This worked example concerns the DNA starvation/stationary phase protection protein from Chlorobiales and a small designed protein meant to bind it.

Target: MSVEVKIKHTSTEVLSALNLQLANAYVLSVKYKKFHWYVSGPFFKQLHELFDMHYEQIVEIIDTLAERSRAIGGYPIATMKEFIETAEIDESPNLNYTPQEMVDILYEDTDAIIDSLHQHIQMATSHNDPGTADIFTRIVQTYQKQAWYLAETRARKALV

Starting binder, the first reference: GLEPEEITPLESFQRAKRWIAKLFEKLGNEKLLRVAEAADFSSPESVRKILQYFQENPEDFKDEDSYKLVINRLEFALRMYADYQERKRRRQ

Modelled complex:
Amino acid sequence: MSVEVKIKHTSTEVLSALNLQLANAYVLSVKYKKFHWYVSGPFFKQLHELFDMHYEQIVEIIDTLAERSRAIGGYPIATMKEFIETAEIDESPNLNYTPQEMVDILYEDTDAIIDSLHQHIQMATSHNDPGTADIFTRIVQTYQKQAWYLAETRARKALV
Amino acid sequence: GLEPEEITPLESFQRAKRWIAKLFEKLGNEKLLRVAEAADFSSPESVRKILQYFQENPEDFKDEDSYKLVINRLEFALRMYADYQERKRRRQ
């Protein structure tokens, strides 16, 4: 009954890209949750709800990325130290960010991650891994929608 | 009051250095591992110099994808520095 199955070898580069995007997603998720807790002022309800909605979407991205690594024979990074050390974006430790700064930070992070994902899509394709390229493409669409919402939020001015 | 210390972009450069070195180690690229370990990552100027070095020596990479991963990581770090500086200026 024992049959040795030869699993197709997955490139170090593809696994590295999956870990980079996983770490980015984890760090971004914590930033969204922090800003969800910290935001105040006249736009509290909209921002409080927007940040939590985006957080929930990123939780799904996290699981998708980690499980893809396992599905292709690798192991995702899975400790807080690894996420912090691997991520391309920075944490936001300050206690006194304004709502404008929160939106700007999230937008800038998201836009940079989108560019990183576009490059990783090309790399996964060149390594004959269309499944990972497809996953990155779906994730980039989620981030692009989030960036659109953030851009519209940062552009609004008070109606007077 | 006492404000918490902001994470500086210099920590991002050190994270990028460690990540790039680990990638070269995993790929067995001893030449570029030694280059990354010796390089100065303490300022945006020094990071641009190592970025230029890699861009001028693409043949030292084992494949095009490891080249792209390294270049993109450094460009990301420089972008994060620029975004941070712009936000800091606007806080004035």
């Amino acid at each position: 009954m024992s049959v040795e199955v030869k699993i197709k070898h997955t490139s170090t580069e593809v696994l590295s890209a999956l870990n980079l995007q996983l770490a980015n997603a984890y760090v971004l998720s914590v930033k969204y949750k922090k800003f969800h807790w910290y935001v105040s002022g006249p736009f509290f309800k909209q921002l409080h709800e927007l940040f939590d909605m985006h957080y929930e979407q990123i939780v799904e991205i996290i699981d998708t990325l980690a499980e893809r690594s396992r599905a292709i024979g690798g192991y995702p990074i899975a400790t807080m130290k690894e996420f912090i050390e691997t991520a391309e974006i920075d944490e936001s430790p300050n206690l006194n960010y304004t709502p404008q700064e929160m939106v700007d930070i999230l937008y800038e992070d998201t836009d940079a991650i989108i560019d990183s994902l576009h490059q990783h899509i090309q790399m996964a394709t060149s390594h004959n891994d269309p499944g990972t390229a497809d996953i990155f493409t779906r994730i980039v669409q989620t981030y692009q929608k989030q960036a659109w919402y953030l851009a519209e939020t940062r552009a609004r001015k008070a109606l007077v | 009051g006492l404000e918490p210390e902001e994470i500086t972009p210099l920590e991002s450069f050190q994270r990028a250095k460690r990540w790039i070195a680990k990638l070269f180690e995993k790929l067995g690229n001893e030449k570029l591992l030694r280059v990354a370990e010796a390089a100065d990552f303490s300022s945006p100027e020094s990071v641009r110099k190592i970025l230029q070095y890699f861009q001028e020596n693409p043949e030292d990479f084992k494949d095009e994808d490891s080249y792209k991963l390294v270049i993109n990581r450094l460009e990301f770090a420089l972008r994060m520095y620029a975004d941070y500086q712009e936000r800091k200026r606007r806080r004035q």

Everything reported here, structures and outcomes alike, was computed by structure prediction and judged at the predicted interface; nothing was measured.

## Step 1: L23F

L23F, applied to this binder, was predicted to yield a much looser binder of the target. The reference kept its leucine. L23 sat in the binder's helix 1, where it only just reached the target's T12 and S16. With phenylalanine there, the model no longer settled on a reliable placement, so no new contacts can be read. A plausible reason is size: the larger aromatic ring may not have fitted in a place where leucine was already close to the target.

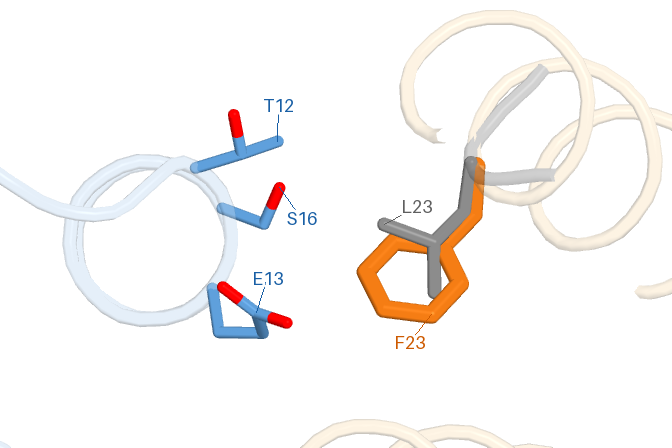
The L23F swap, with the old side chain in gray, the new one in orange and target residues T12, E13 and S16 in blue; the variant is laid onto the earlier design's pose. These views use one predicted model apiece and draw its polar contacts as dashes; the discussion ignores those that don't recur across predictions.

## Step 2: E6M

Here is the call for E6M: predicted binding was sharply down, and the swap was dropped. E6, near the start of helix 1, had made a hydrogen bond to the target's N94. Methionine brought no dependable pose, so nothing can be said about what it touched. The likely loss is polarity, since methionine's uncharged, largely nonpolar side chain is a poor replacement for glutamate as a hydrogen-bonding partner to asparagine.

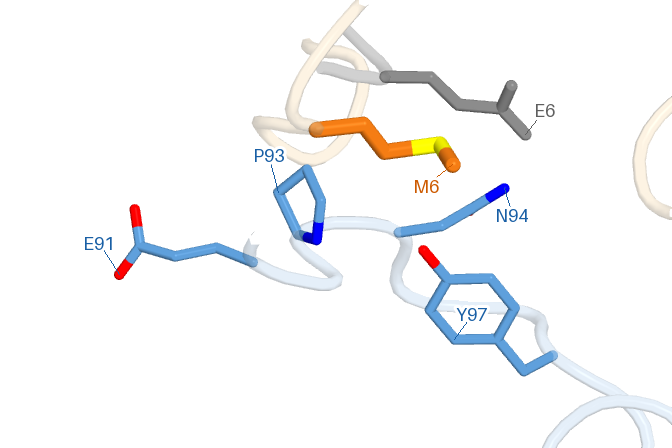
The E6M swap near target residues E91, P93, N94 and Y97, with the variant laid onto the earlier design's pose.

## Step 3: R87K

Entry note: the R87K variant was predicted to bind the target far less tightly than the reference, which therefore stayed unchanged. R87, in helix 4, had packed against the target's I105 and E108 and formed a salt bridge with E108. In the variant the binder sat differently on the target, and K87 paired instead with D111 and D115. The positive charge survived and still found acidic partners, so charge alone evidently did not preserve the original arrangement. The contacts do not show why the pose moved.

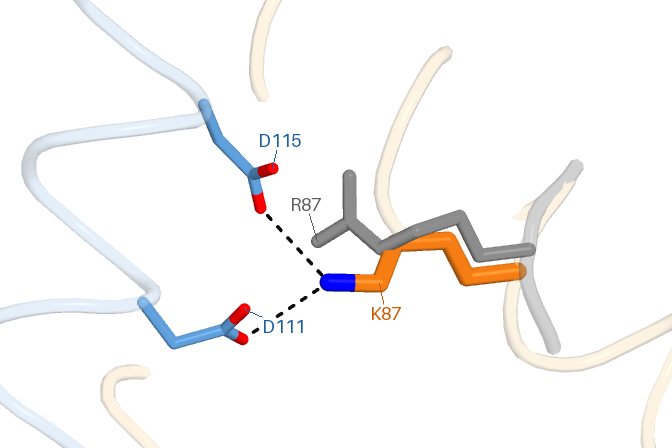
The R87K swap beside target residues D111 and D115, with the old binder laid onto the new pose.

## Step 4: F76N

F76N, applied to this binder, was predicted to yield a much looser binder of the target, and F76 was retained. This helix 4 phenylalanine had one of the broadest contact sets in the design, lying against the target's E88, I89, A112, I113 and S116. No trustworthy pose emerged with asparagine. The probable cause is the exchange of a large aromatic side chain for a small polar one, which suits neighbors such as I89, A112 and I113 poorly.

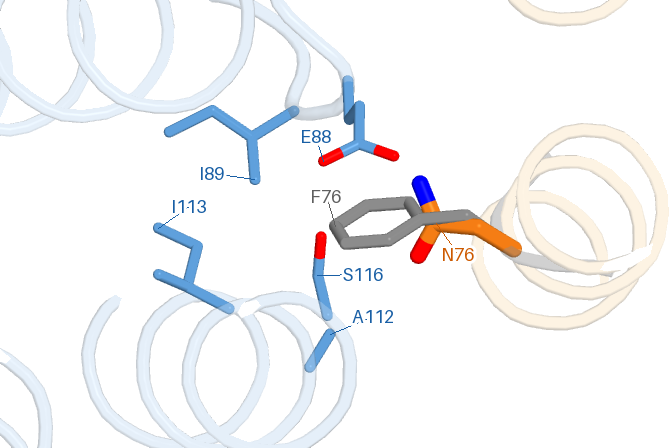
The F76N swap among target residues E88, I89, A112, I113 and S116, with the variant laid onto the earlier design's pose.

## Step 5: E3H

Here is the call for E3H: predicted binding was sharply down, so the reference did not change. E3 lay in the loop ahead of helix 1 and hydrogen-bonded to the target's N96. The histidine variant had no well-defined placement, leaving its own contacts unknown. One lost hydrogen bond at the edge of the interface seems a thin explanation for so large a drop, and the contacts offer no better one.

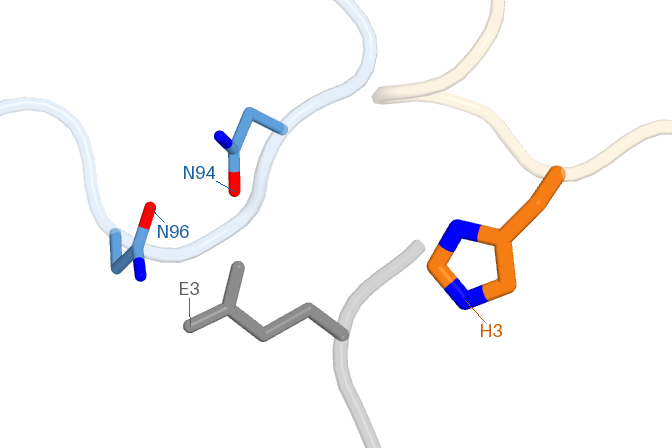
The E3H swap near target residues N94 and N96, with the variant laid onto the earlier design's pose.

## Step 6: R79S

Entry note: the R79S variant was predicted to bind the target far less tightly than the reference, and it was set aside. From helix 4, R79 had formed salt bridges with the target's D111 and D115 while resting against D111 and A112. Serine gave no pose firm enough to interpret. It is short and uncharged, so it presumably could not answer the two aspartates as arginine had.

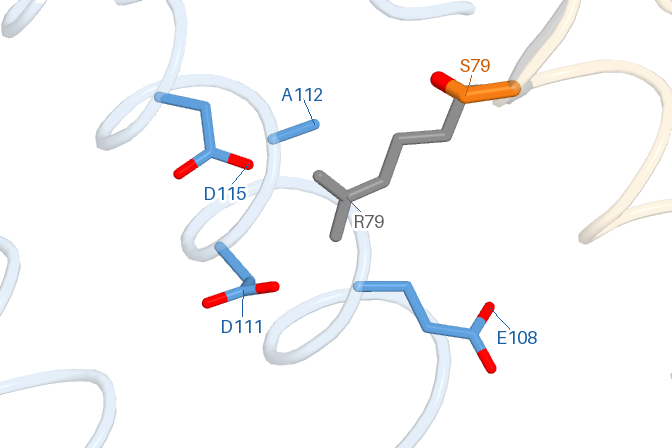
The R79S swap near target residues E108, D111, A112 and D115, with the variant laid onto the earlier design's pose.

## Step 7: D83L

D83L, applied to this binder, was predicted to yield a tighter binder of the target, by a plain margin, and it became the new reference. D83, in helix 4, had lain against the target's E108, placing two negative charges close together. L83 still packed on E108, but without a charge of its own. Relief of that repulsion is the likely benefit. There were shifts elsewhere too: the binder's S12 gained a hydrogen bond to D90, while P4 let go of N94 and L95, and I7 of D90.

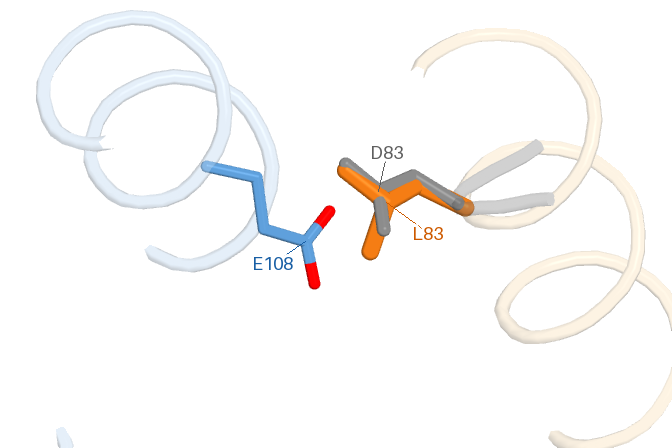
The D83L swap beside target residue E108.

## Step 8: R15P

Here is the call for R15P: predicted binding was sharply down, and the reference, now carrying L83, stood. R15 in helix 1 had been among the busiest residues at the interface. Its side chain hydrogen-bonded to the target's backbone at I84, A87 and I89, packed on E85 and made a salt bridge with D90. Proline left the model without a settled pose. The loss of positive charge beside E85 and D90 probably mattered.

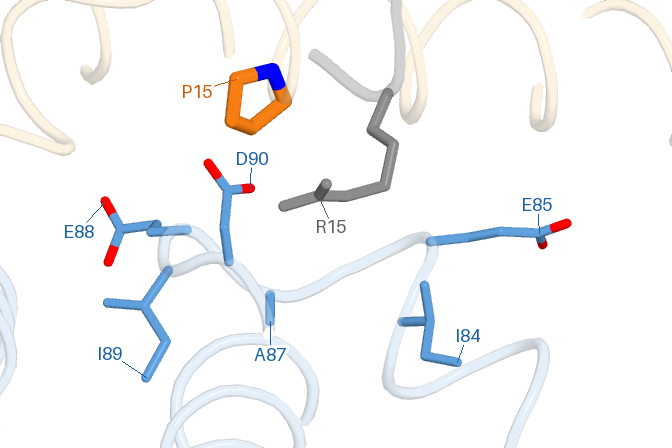
The R15P swap among target residues I84, E85, A87, E88, I89 and D90.

## Step 9: R15Y

Entry note: the R15Y variant was predicted to bind the target far less tightly than the reference, so R15 remained. The contacts at stake were those of the previous step, and once more no dependable placement appeared. Tyrosine is large and can hydrogen-bond, but it lacks arginine's positive charge. That two such different replacements both failed fits the idea that the charge is important here.

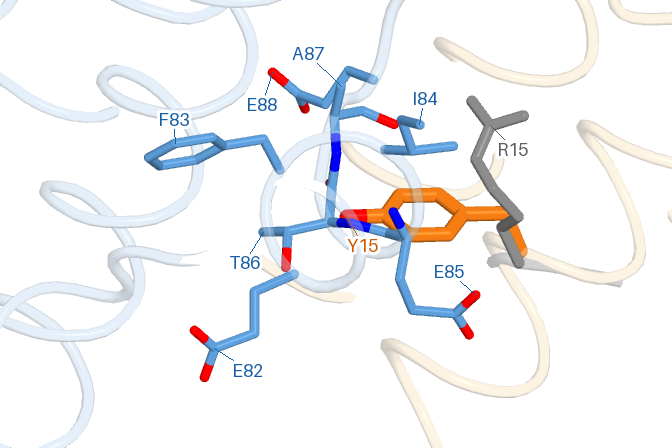
The R15Y swap near target residues E82 through E88, with the variant laid onto the earlier design's pose.

## Step 10: R73M

R73M, applied to this binder, was predicted to yield a much looser binder of the target, and it was not carried forward. R73, in helix 4, had hydrogen-bonded through its side chain to the target's backbone at T86 and A87 while packing on E88. M73 kept the packing on E88 and added L20, but the hydrogen bonds went, as methionine's nonpolar side chain would lead one to expect. Elsewhere, the S12 hydrogen bond to D90 and the salt bridge from R18 to E85 also disappeared.

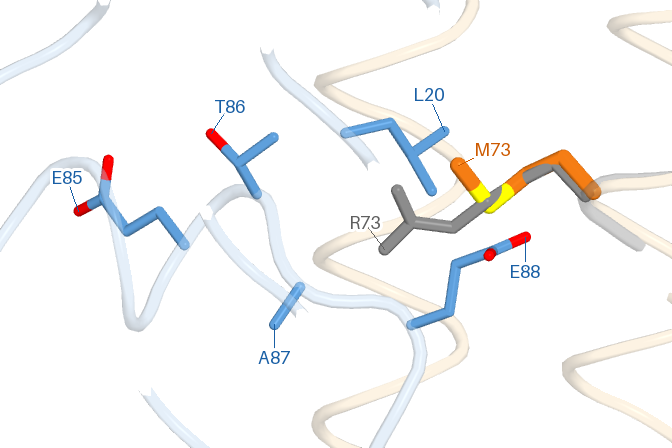
The R73M swap among target residues L20, E85, T86, A87 and E88.

## Step 11: P9I

Here is the call for P9I: predicted binding was plainly up, and the variant became the new reference. P9, early in helix 1, had come only marginally close to the target's D90. I9 packed against it, perhaps because its side chain is bulkier. Nearby, the binder's T8 now packed on E91. There was a cost as well, since R91 gave up a hydrogen bond to the backbone of N96.

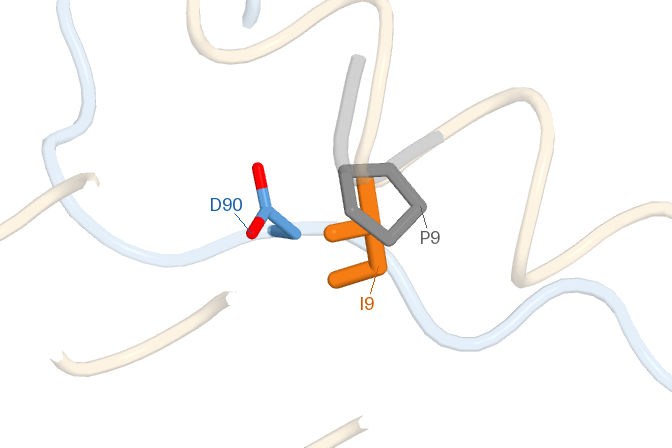
The P9I swap beside target residue D90.

## Step 12: S12P

Entry note: the S12P variant was predicted to bind the target far less tightly than the reference, and serine stayed. Position 12, in helix 1, made only slight contact with D90 both before and after. The visible losses were at E5, which gave up its packing on P93 and Y97 and its backbone hydrogen bond to N94. Proline disfavors the middle of a helix, so a disturbed helix 1 is a reasonable suspicion. New packing by D65 on E13 and by M80 on I89 did not compensate.

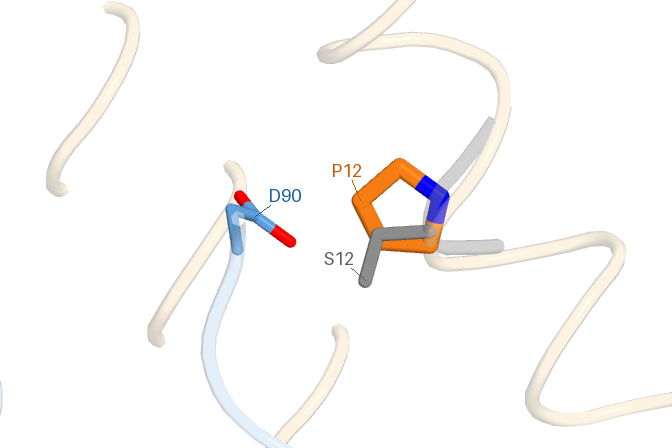
The S12P swap near target residue D90.

## Step 13: K26N

K26N, applied to this binder, was predicted to yield a binder of the target equivalent to the reference, and K26 was kept. This helix 1 lysine had packed on the target's T12; the shorter N26 held no lasting contact. Meanwhile N72 gained a hydrogen bond to Q119, which may have offset the loss.

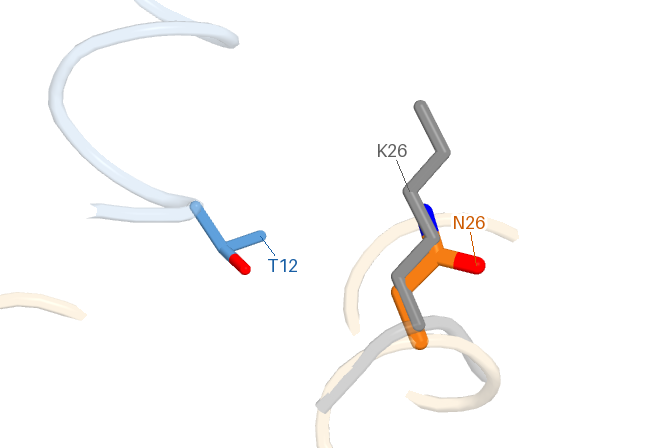
The K26N swap near target residue T12.

## Step 14: L83E

Here is the call for L83E: predicted binding was sharply down, and L83 was retained. The swap put an acid back where step 7 had removed one. L83 had packed on the target's E108; E83 gave no reliable pose. Renewed repulsion between negative charges is the natural inference, in line with the gain when D83 became leucine.

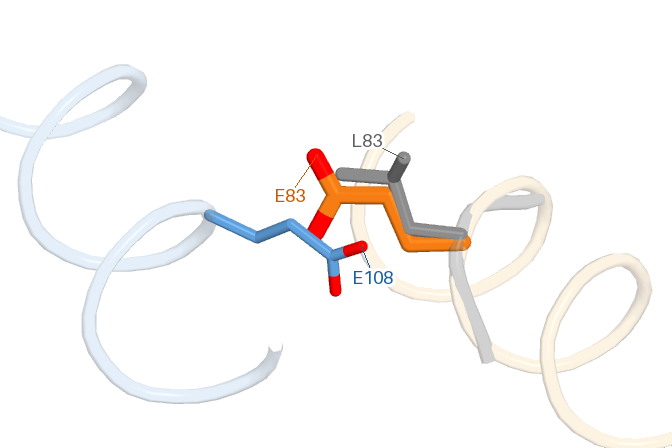
The L83E swap beside target residue E108, with the variant laid onto the earlier design's pose.

## Step 15: L69H

Entry note: the L69H variant was predicted to bind the target less tightly than the reference, by a plain margin, and was not adopted. L69, in helix 4, had packed on the target's E13 and M123; H69 only grazed them. Histidine is more polar, and so probably a weaker partner for M123. Nearby, L27 lost T12, and D65 lost its hydrogen bond to S126 and its packing on H127.

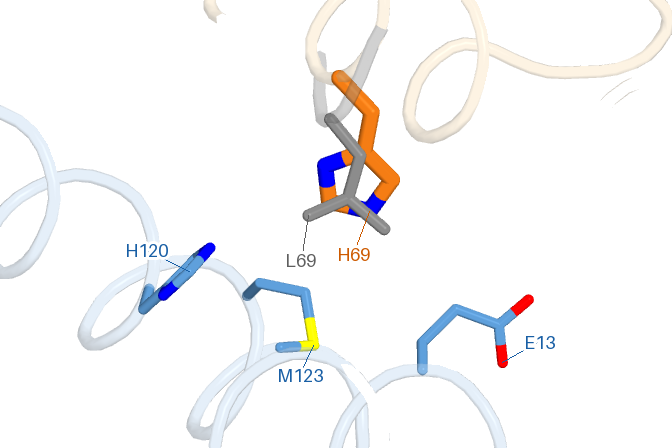
The L69H swap near target residues E13, H120 and M123.

## Step 16: E3Q

E3Q, applied to this binder, was predicted to yield a binder of the target equivalent to the reference, which kept E3. In this reference E3 hydrogen-bonded to N94, and Q3 made no steady contact at all. R91 regained its hydrogen bond to the backbone of N96 and packed on E101, which may have balanced the loss. Contact by residue 3 therefore looks dispensable, which leaves the failure of E3H unexplained.

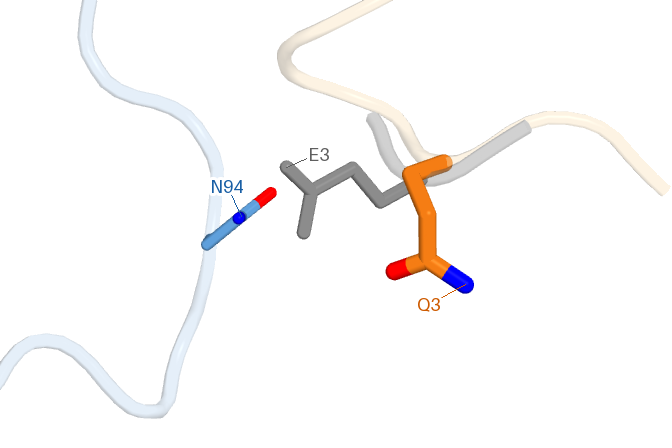
The E3Q swap near target residue N94.

## The resulting design

The best design was the step 11 binder, the starting sequence with P9I and D83L. It was predicted to bind far more tightly than the start, with a confident computed interface.

Final binder: GLEPEEITILESFQRAKRWIAKLFEKLGNEKLLRVAEAADFSSPESVRKILQYFQENPEDFKDEDSYKLVINRLEFALRMYALYQERKRRRQ

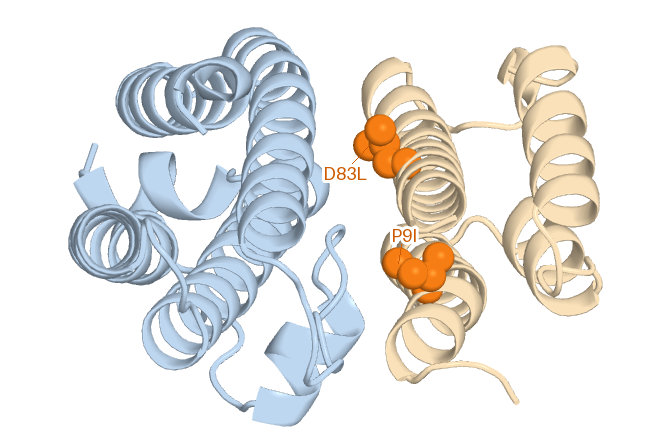
The whole final complex, with the target in pale blue, the binder in pale orange and the side chains that differ from the start as orange spheres.

## What this target wants from a binder

The predictions favor positive side chains facing the target's acidic surface. R15 serves E85 and D90, and R79 serves D111 and D115; no uncharged replacement tried at either position held up. R73 appears to matter for its hydrogen bonds to the backbone of T86 and A87, which methionine could not supply. At position 87 even lysine fared badly, so arginine is the safer choice there.

Between these charges, the interface favors nonpolar side chains: F76 against I89, A112 and I113, and L69 against M123. Polar substitutes were predicted to be worse at both. L23 is best left alone, as phenylalanine did badly there.

Position 83 gives the clearest lesson. Leucine was favored over both aspartate and glutamate, so acids facing E108 are best avoided. Isoleucine at position 9 was favored over proline, with packing on D90 the likely reason, though contacts nearby shifted too. Proline at position 12 is best avoided.

Around N94, E6 was better kept than changed to methionine. E3 tolerated glutamine but not histidine, and K26 tolerated asparagine, so positions 3 and 26 seem to offer some freedom, though not for every side chain.